The target was a Fido domain-containing protein from Methanosarcinales. The binding site lay mainly on two helical patches rich in hydrophobic side chains, with a loop between them and charged residues around the edges.

Target sequence: MDGLIREVAESRMQPIVTAAFLHHRFVEIHPFTDGNGRVARLLANLYLIANDYPPVVIRTEDRGKYYKCLRSADAGDPVPFAGFIVKSVDESLTLYISIFGGADELVPLKKLVKWVPYSQEYLSLLARRGALDAVKIGSVWHSSRRAVERYVERLRG

Starting design, a three-helix minibinder of 67 residues: DIFAFLQNFSKKAVRAQMKELLKRAEESGNKEKVKFAKEHMKLWKELFKLIRFLKRLAGIPDDDDDD

Structure prediction before any mutation:
Amino acid sequence: MDGLIREVAESRMQPIVTAAFLHHRFVEIHPFTDGNGRVARLLANLYLIANDYPPVVIRTEDRGKYYKCLRSADAGDPVPFAGFIVKSVDESLTLYISIFGGADELVPLKKLVKWVPYSQEYLSLLARRGALDAVKIGSVWHSSRRAVERYVERLRG
Amino acid sequence: DIFAFLQNFSKKAVRAQMKELLKRAEESGNKEKVKFAKEHMKLWKELFKLIRFLKRLAGIPDDDDDD
Repeated sequence: MDGLIREVAESRMQPIVTAAFLHHRFVEIHPFTDGNGRVARLLANLYLIANDYPPVVIRTEDRGKYYKCLRSADAGDPVPFAGFIVKSVDESLTLYISIFGGADELVPLKKLVKWVPYSQEYLSLLARRGALDAVKIGSVWHSSRRAVERYVERLRG
Repeated sequence: DIFAFLQNFSKKAVRAQMKELLKRAEESGNKEKVKFAKEHMKLWKELFKLIRFLKRLAGIPDDDDDD
């Protein structure tokens, strides 16, 4: 377990790829008698969220492919599994965008918290630092969903 | 940085996000969007438990007012 933590902390790979690596390595280490797959998925999702990506849920129709890709990683080829996770994150982003509608509308930051697992206070910090494209109207910071999406996409590369 | 994430994490913000996600998904009339929203609400219930556990290990105060 300590070796896995060090590998993740030292990773220079894209965060989504690192999440896939973390998932597979946890399952491979198999530290619990049961529930290792569930814990691996939760840890990978937490890593994604901490790196400003949405979490993913493996759809029922995708379970076969999920296990096939994971078996390929067990056999020494991790690329299909990393690709599966990347595609899953992209699908999550697409559905978030399709549900919340118009992306260019400037709204108070409190209306943008629905797109990120962060507080309004943290969004304000990002705005003040120039990390989030935003404008202060009166005393209130405003931004758009597209600006938040660009922030997240910059972290994806 | 996982420590910074844990310090700045807001359970209230996420709950509001999931409630709004479900509301908009239901308003759309699209069954796949509703399924997506419900699945993510279930996932976040599990993630709240993991985050609470990690905050305890890191010595970060837990301001969770939901049992």

Binder helix 1 and the later part of helix 3 covered the target patch formed by Leu42, Leu46, Ile49 and Ala50. The middle of helix 3 crossed the target loop at Pro55 and Val57, while its beginning joined helix 2 against target Tyr96, Ile99 and Phe100. All structures and binding effects here were computed from models rather than measured. Each step mutated the current lead, initially the starting design, and was compared with it.

## Step 1: A13L/Q17D/F36V/E46P

In the binder, Ala13 had no steady contact and Gln17 only grazed target Phe100. Phe36 rested against target Ser92, Leu95, Tyr96 and Ile99, while Glu46 touched target Leu42 and formed a salt bridge with Arg38.

The modelled interface deteriorated sharply, and the variant could not be placed reliably. Valine offers much less surface than phenylalanine, and proline tends to disrupt helices, so either could have been responsible.

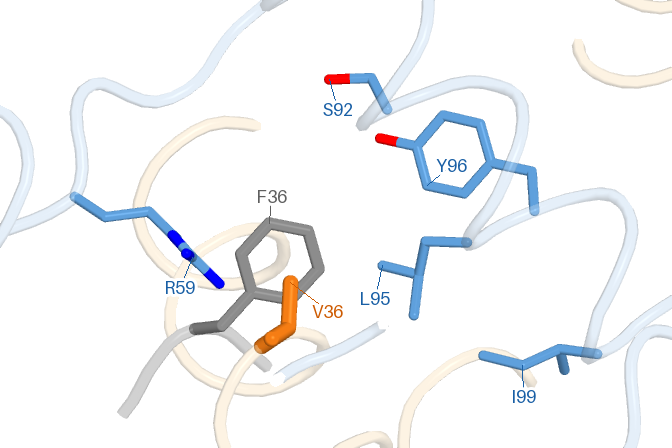
Binder mutation F36V, with the old side chain in gray, the new one in orange, and target Arg59, Ser92, Leu95, Tyr96 and Ile99 in blue. Only one of the repeated predictions is pictured each time, with dashes for its possible hydrogen bonds; the text counts only contacts that most of the models share.

## Step 2: I2M

Ile2, at the beginning of binder helix 1, lay against target Leu46.

The predicted effect was positive, and the variant became the current lead. Met2 kept that contact and also reached target Ala50. Its longer, unbranched side chain probably covered more of this hydrophobic patch.

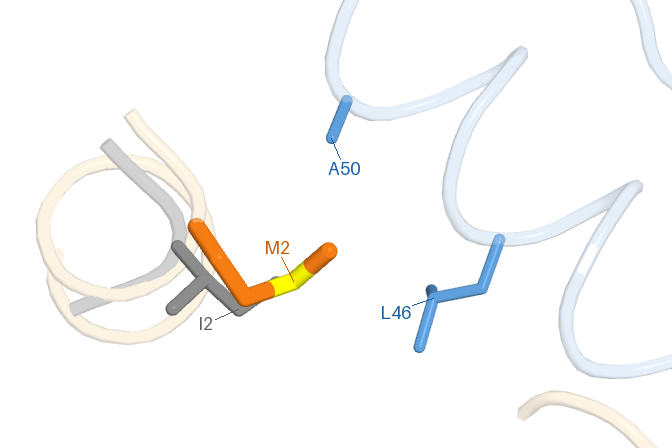
Binder mutation I2M beside target Leu46 and Ala50.

## Step 3: H40F/E46Q

On binder helix 3, His40 formed a hydrogen bond to the backbone of target Pro55 and touched Val57 and Tyr96. Binder Glu46 leaned on target Leu42.

This pair was predicted to bind far more weakly and was dropped. Phe40 touched the same three target residues but made no hydrogen bond, and Gln46 still met target Leu42. Elsewhere, binder Met18 and Leu43 lost packing, and Glu32 approached the like charge of target Glu61. Covering a backbone polar group without offering it a partner was a plausible cost, though neither mutation was tested alone.

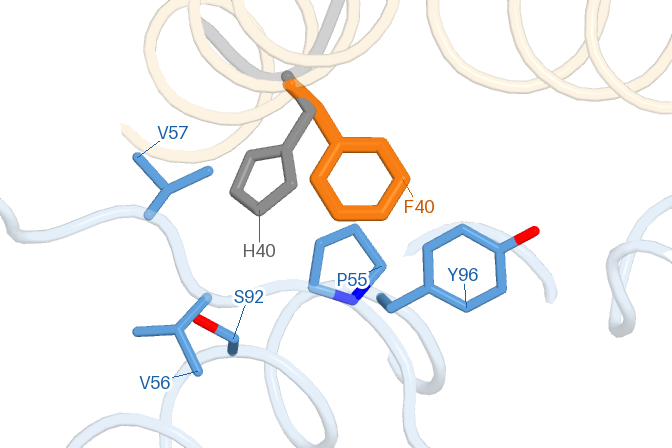
Binder mutation H40F among target Pro55, Val56, Val57, Ser92 and Tyr96.

## Step 4: F5M/F9Q

Phe5 of binder helix 1 contacted target Leu46, Ile49, Ala50 and Pro117. Phe9, in the binder loop that followed, shared that proline.

The mutations were expected to reduce affinity greatly, and no dependable binding arrangement emerged. Removing both aromatic rings may have weakened the hydrophobic face around helix 1. Both phenylalanines stayed.

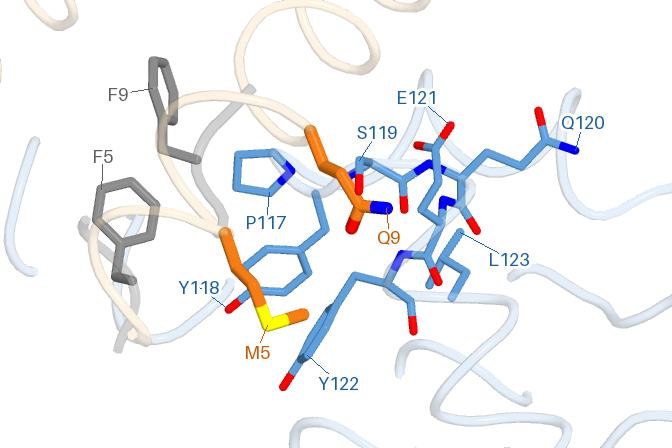
Binder mutations F5M/F9Q with the target stretch from Pro117 to Leu123.

## Step 5: D1S/E32Y/H40Q/K42A

Binder Asp1 and Lys42 had no steady target partners. On helix 3, Glu32 formed a salt bridge with target Arg59, while His40 hydrogen-bonded to the backbone of target Pro55 and touched Val57 and Tyr96.

The modelled interface improved, and all four mutations were carried forward. Gln40 preserved the backbone bond and added a hydrogen bond to target Tyr96. Tyr32 met target Ile137, Ser1 and Ala42 remained out of contact, and binder Lys33 gained a salt bridge with target Glu105. Glutamine's amide can both donate and accept hydrogen bonds, which probably suited its two partners, but its contribution was not isolated.

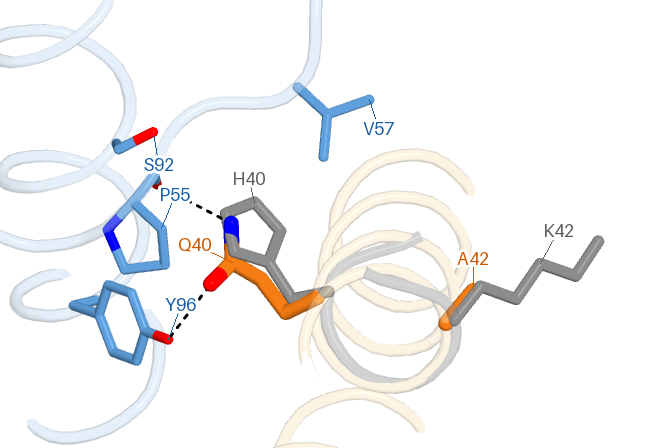
Binder mutations H40Q/K42A with target Pro55, Val57, Ser92 and Tyr96.

## Step 6: L21M/R24Y/F36L/L47V

On binder helix 2, Leu21 touched target Tyr96, Ile99 and Phe100, and Arg24 lay against that phenylalanine and hydrogen-bonded to its backbone. On helix 3, Phe36 covered target Ser92, Leu95, Tyr96 and Ile99, and Leu47 met target Leu42, Ile49 and Pro55.

The predicted effect was strongly negative, so the current lead stood. The binder shifted, and although Met21 and Tyr24 still lay on the same patch, Leu36 retained only target Leu95 and Val47 only target Ile49. The two smaller side chains probably filled their sites poorly.

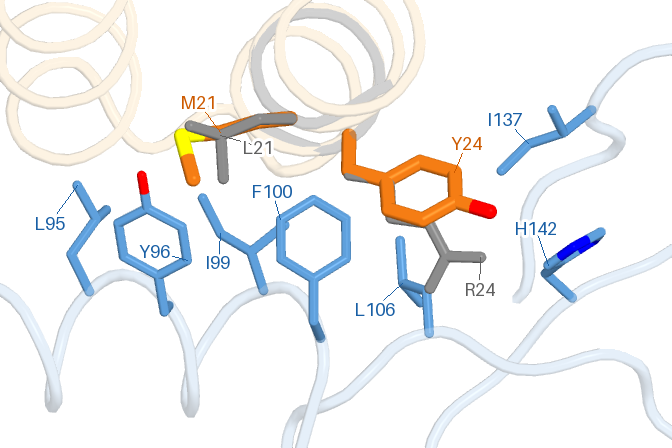
Binder mutations L21M/R24Y with target residues including Tyr96, Ile99 and Phe100.

## Step 7: F36M/E39Q

Binder Phe36 sat against target Ser92, Leu95, Tyr96 and Ile99. One helical turn along, Glu39 touched target Val57.

The variant was predicted to bind more weakly and was set aside. Gln39 kept its contact, but Met36 touched only target Arg59 and Leu95. A flexible chain apparently could not replace the broad ring, although the loss of charge at position 39 may also have mattered.

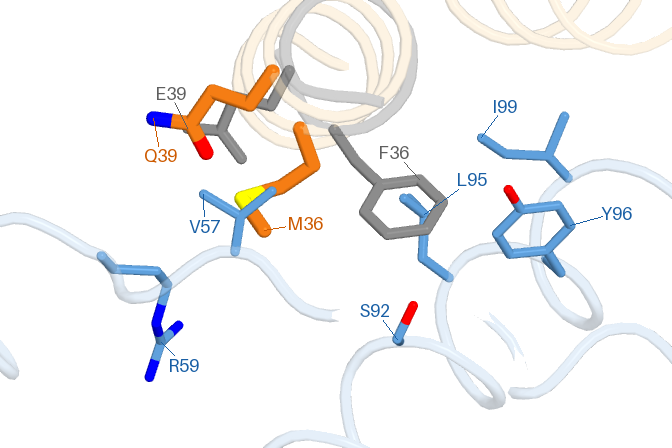
Binder mutations F36M/E39Q with target Val57, Arg59, Ser92, Leu95, Tyr96 and Ile99.

## Step 8: Q17V/N30L/K33V/W44M

Binder Gln17 and the loop residue Asn30 made only glancing contacts, and Trp44 rested on target Ile49. Binder Lys33 touched target Ile99, paired with Glu105 and hydrogen-bonded to Ser98 and the Leu106 backbone.

Predicted affinity was about the same, and the mutations were not kept. Val17 met target Phe100, Leu30 and Val33 reached target Trp115, and Met44 lay on target Pro55. New hydrophobic contacts may have offset the loss of the lysine's polar bonds.

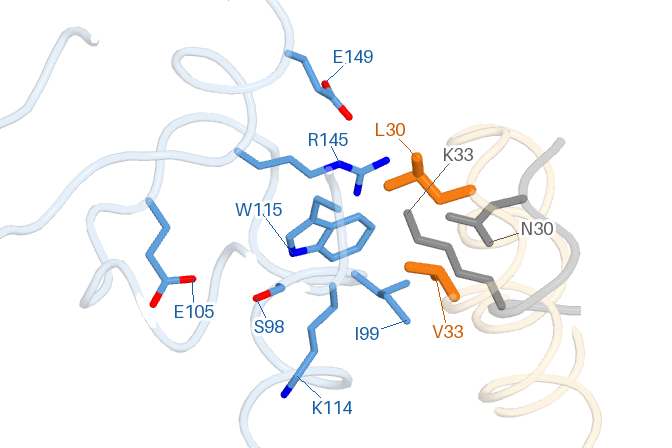
Binder mutations K33V/N30L with target residues including Ser98, Ile99, Glu105 and Trp115.

## Step 9: F36H/E39L/Q40K/L50F

All four positions belonged to binder helix 3. Phe36 covered the patch around target Leu95, Glu39 touched target Val57, Gln40 hydrogen-bonded to target Pro55 and Tyr96, and Leu50 met target Leu42 and Leu46.

The modelled interface deteriorated severely, leaving no trustworthy placement, and the variant was discarded. A more polar ring at 36, a charge at 40 or extra bulk at 50 could each have disturbed the fit.

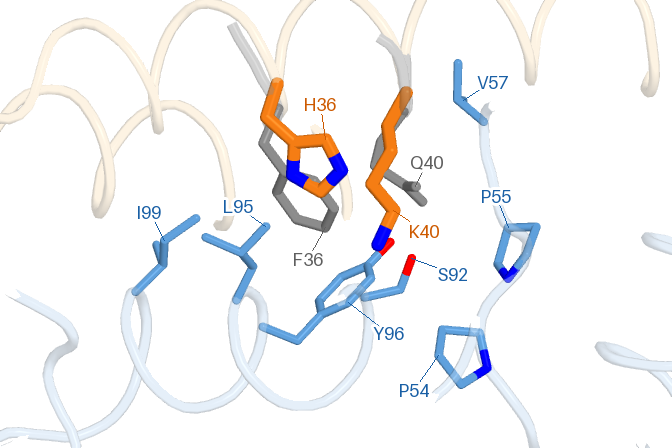
Binder mutations F36H/Q40K with target residues including Pro55, Leu95, Tyr96 and Ile99.

## Step 10: E39D

Binder Glu39, which touched target Val57, was shortened by one methylene group without changing its charge.

The predicted effect was neutral, and the current lead kept glutamate. Asp39 still reached target Val57, suggesting that this contact did not need the extra length.

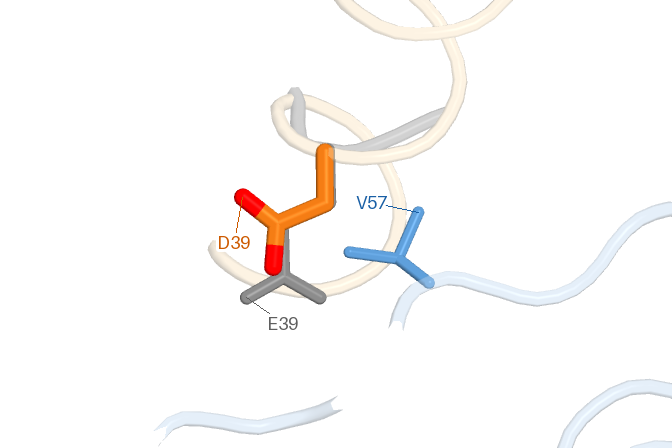
Binder mutation E39D beside target Val57.

## Step 11: Q17M/K35R

Gln17 on binder helix 2 only brushed target Phe100, and Lys35 on helix 3 had no steady contact.

The pair was expected to enhance affinity and entered the current lead. Met17 settled against target Phe100. Arg35 formed a salt bridge with target Glu61 and lay against target Arg59 despite their like charges, while binder Glu39 gained a salt bridge to that same arginine. Better hydrophobic coverage, the new charge network or both could have explained the gain.

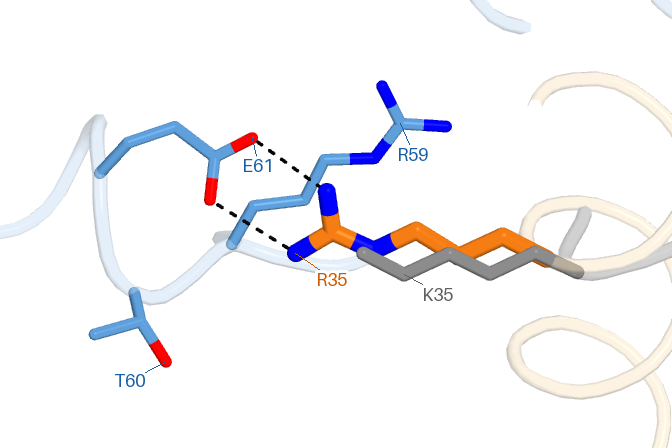
Binder mutation K35R with target Arg59, Thr60 and Glu61.

## Step 12: E39D/A58L

Binder Glu39 now touched target Val57 and paired with Arg59. Ala58, far along binder helix 3, had no steady partner.

Predicted binding was essentially unchanged, and neither mutation was adopted. Asp39 kept target Val57 but lost Arg59, and binder Leu58 found no contact. The salt bridge apparently contributed little, as is common for ion pairs exposed to water.

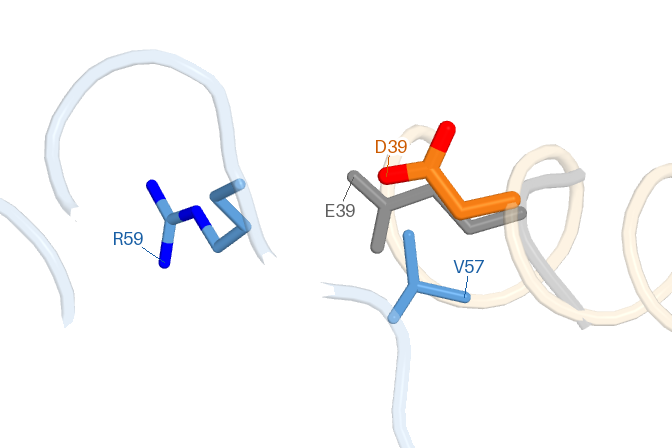
Binder mutation E39D with target Val57 and Arg59.

## Step 13: R24I/L43R/L47V/L54A

Binder Arg24 lay on target Ile99 and Phe100. Along helix 3, Leu43 covered target Pro55 and Val57, Leu47 met target Leu42 and Ile49, and Leu54 grazed target Leu46.

The variant was predicted to bind much more weakly and was rejected. It had no reliable bound position. Putting a charge against the nonpolar part of the target loop while shrinking two leucines probably spoiled the helix's hydrophobic face.

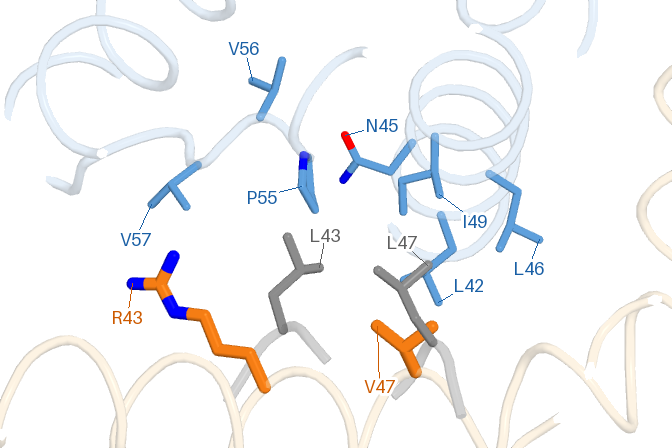
Binder mutations L43R/L47V with target residues including Leu42, Ile49, Pro55 and Val57.

## Step 14: E39D

Binder Glu39, in contact with target Val57 and Arg59, was this time mutated alone.

The modelled interface neither improved nor deteriorated, and glutamate stayed. Asp39 held only target Val57, which supported more directly the inference that the salt bridge was dispensable.

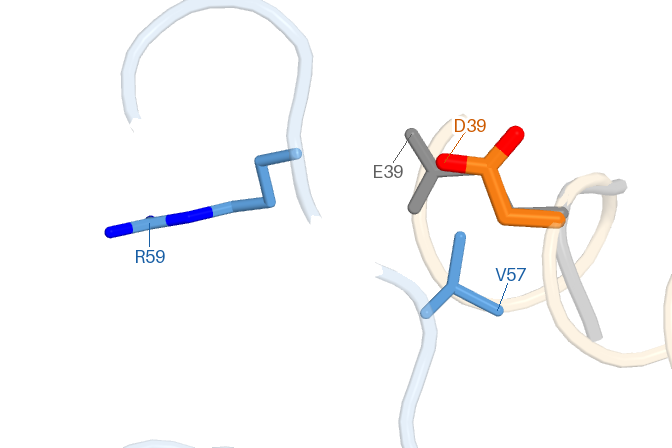
Binder mutation E39D near target Val57 and Arg59.

## Step 15: E39D/D66N

The same shortening of binder Glu39, beside target Val57 and Arg59, was combined with neutralizing Asp66, a binder tail residue without steady contacts.

No appreciable change in affinity was expected, and the current lead remained. Asp39 again lost the arginine, and Asn66 stayed free of the target, so that tail charge seemed unimportant.

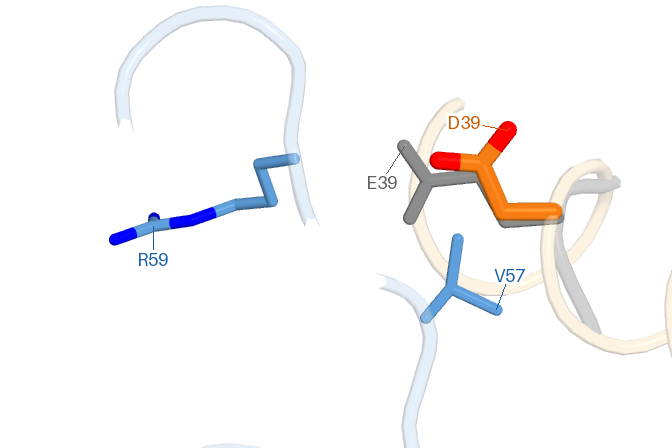
Binder mutation E39D alongside target Val57 and Arg59.

## Step 16: D63K

This mutation reversed the charge of Asp63, another residue in the binder's acidic tail with no steady partner.

The predicted effect was negligible, and it was not carried forward. Lys63 made no lasting contact either and was probably too distant for its charge to matter.

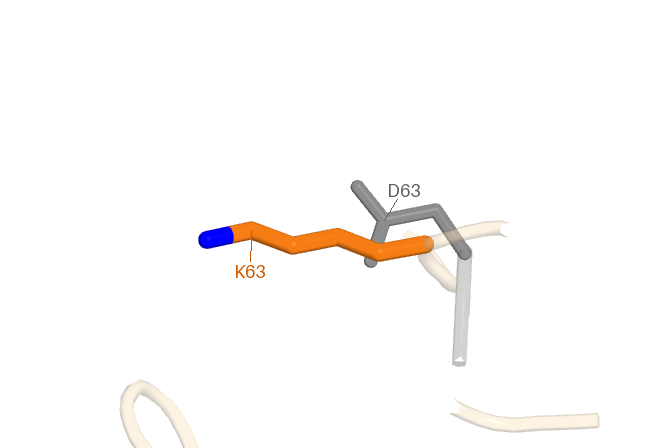
Binder mutation D63K, with no target residue near enough to be drawn.

## Step 17: M18F/N30Y/Y32I/Q40Y

Met18 on binder helix 2 rested on target Tyr96, while Asn30 and Tyr32 lightly touched target His142 and Arg59, respectively. Binder Gln40 hydrogen-bonded to target Tyr96 and the Pro55 backbone.

The mutations were expected to reduce affinity sharply and were dropped. No credible complex emerged. New rings at 18 and 40 may have crowded target Tyr96 and removed the glutamine's hydrogen bonds, though the four effects could not be separated.

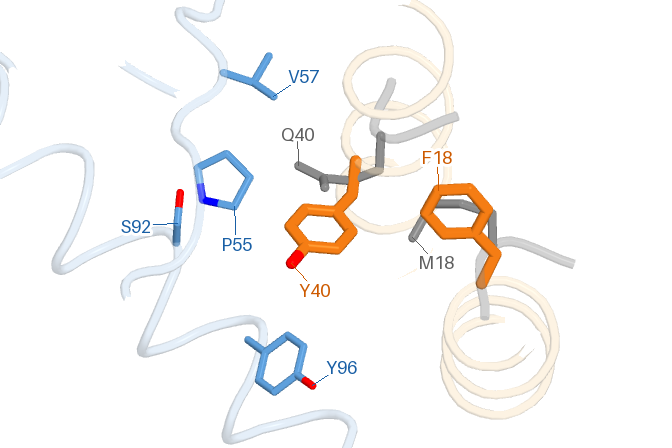
Binder mutations Q40Y/M18F with target Pro55, Val57, Ser92 and Tyr96.

## The design and its target

The best design came from step 11 and carried D1S/I2M/Q17M/E32Y/K35R/H40Q/K42A. It was predicted to bind far more tightly than the starting design, and its interface was modelled with confidence.

Final sequence: SMFAFLQNFSKKAVRAMMKELLKRAEESGNKYKVRFAKEQMALWKELFKLIRFLKRLAGIPDDDDDD

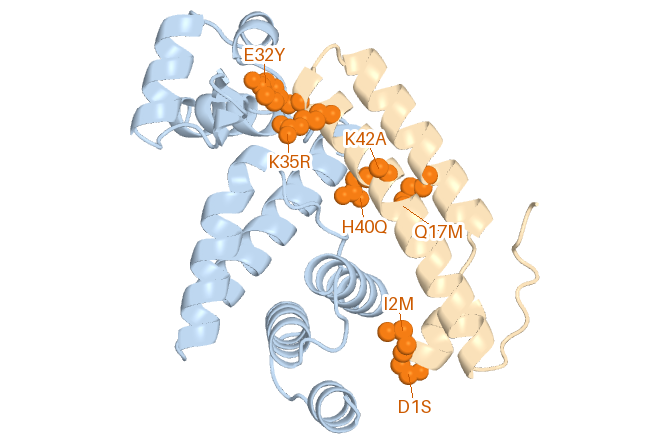
The whole final complex, with the target in pale blue, the binder in pale orange and side chains that differ from the start as orange spheres.

The predictions favored broad hydrophobic coverage. Binder Met2, Phe5, Leu43, Trp44, Leu47, Leu50 and Ile51 covered the patch around target Leu46 and the neighboring loop, with methionine at 2 the only gain traced to a single mutation. Binder Met17, Met18, Leu21 and Phe36 covered target Tyr96, Ile99 and Phe100. Position 36 appeared to need a large nonpolar ring, since every variant replacing it fared worse, although all carried other mutations.

Among polar residues, the predictions favored designs with glutamine at binder position 40, bonding to target Tyr96 and the Pro55 backbone, and arginine at 35, facing target Glu61. Either acidic residue served at binder position 39, and the tail charges tested made little difference.

The predictions disfavored combinations that stripped the binder's rings at 5 and 9, shrank Leu47, put arginine at 43, replaced Glu46 with proline or glutamine, or placed phenylalanine, tyrosine or lysine at 40. Overall, they favored intact helices presenting full-sized hydrophobic side chains, with a neutral hydrogen-bonding partner for the backbone of the target loop.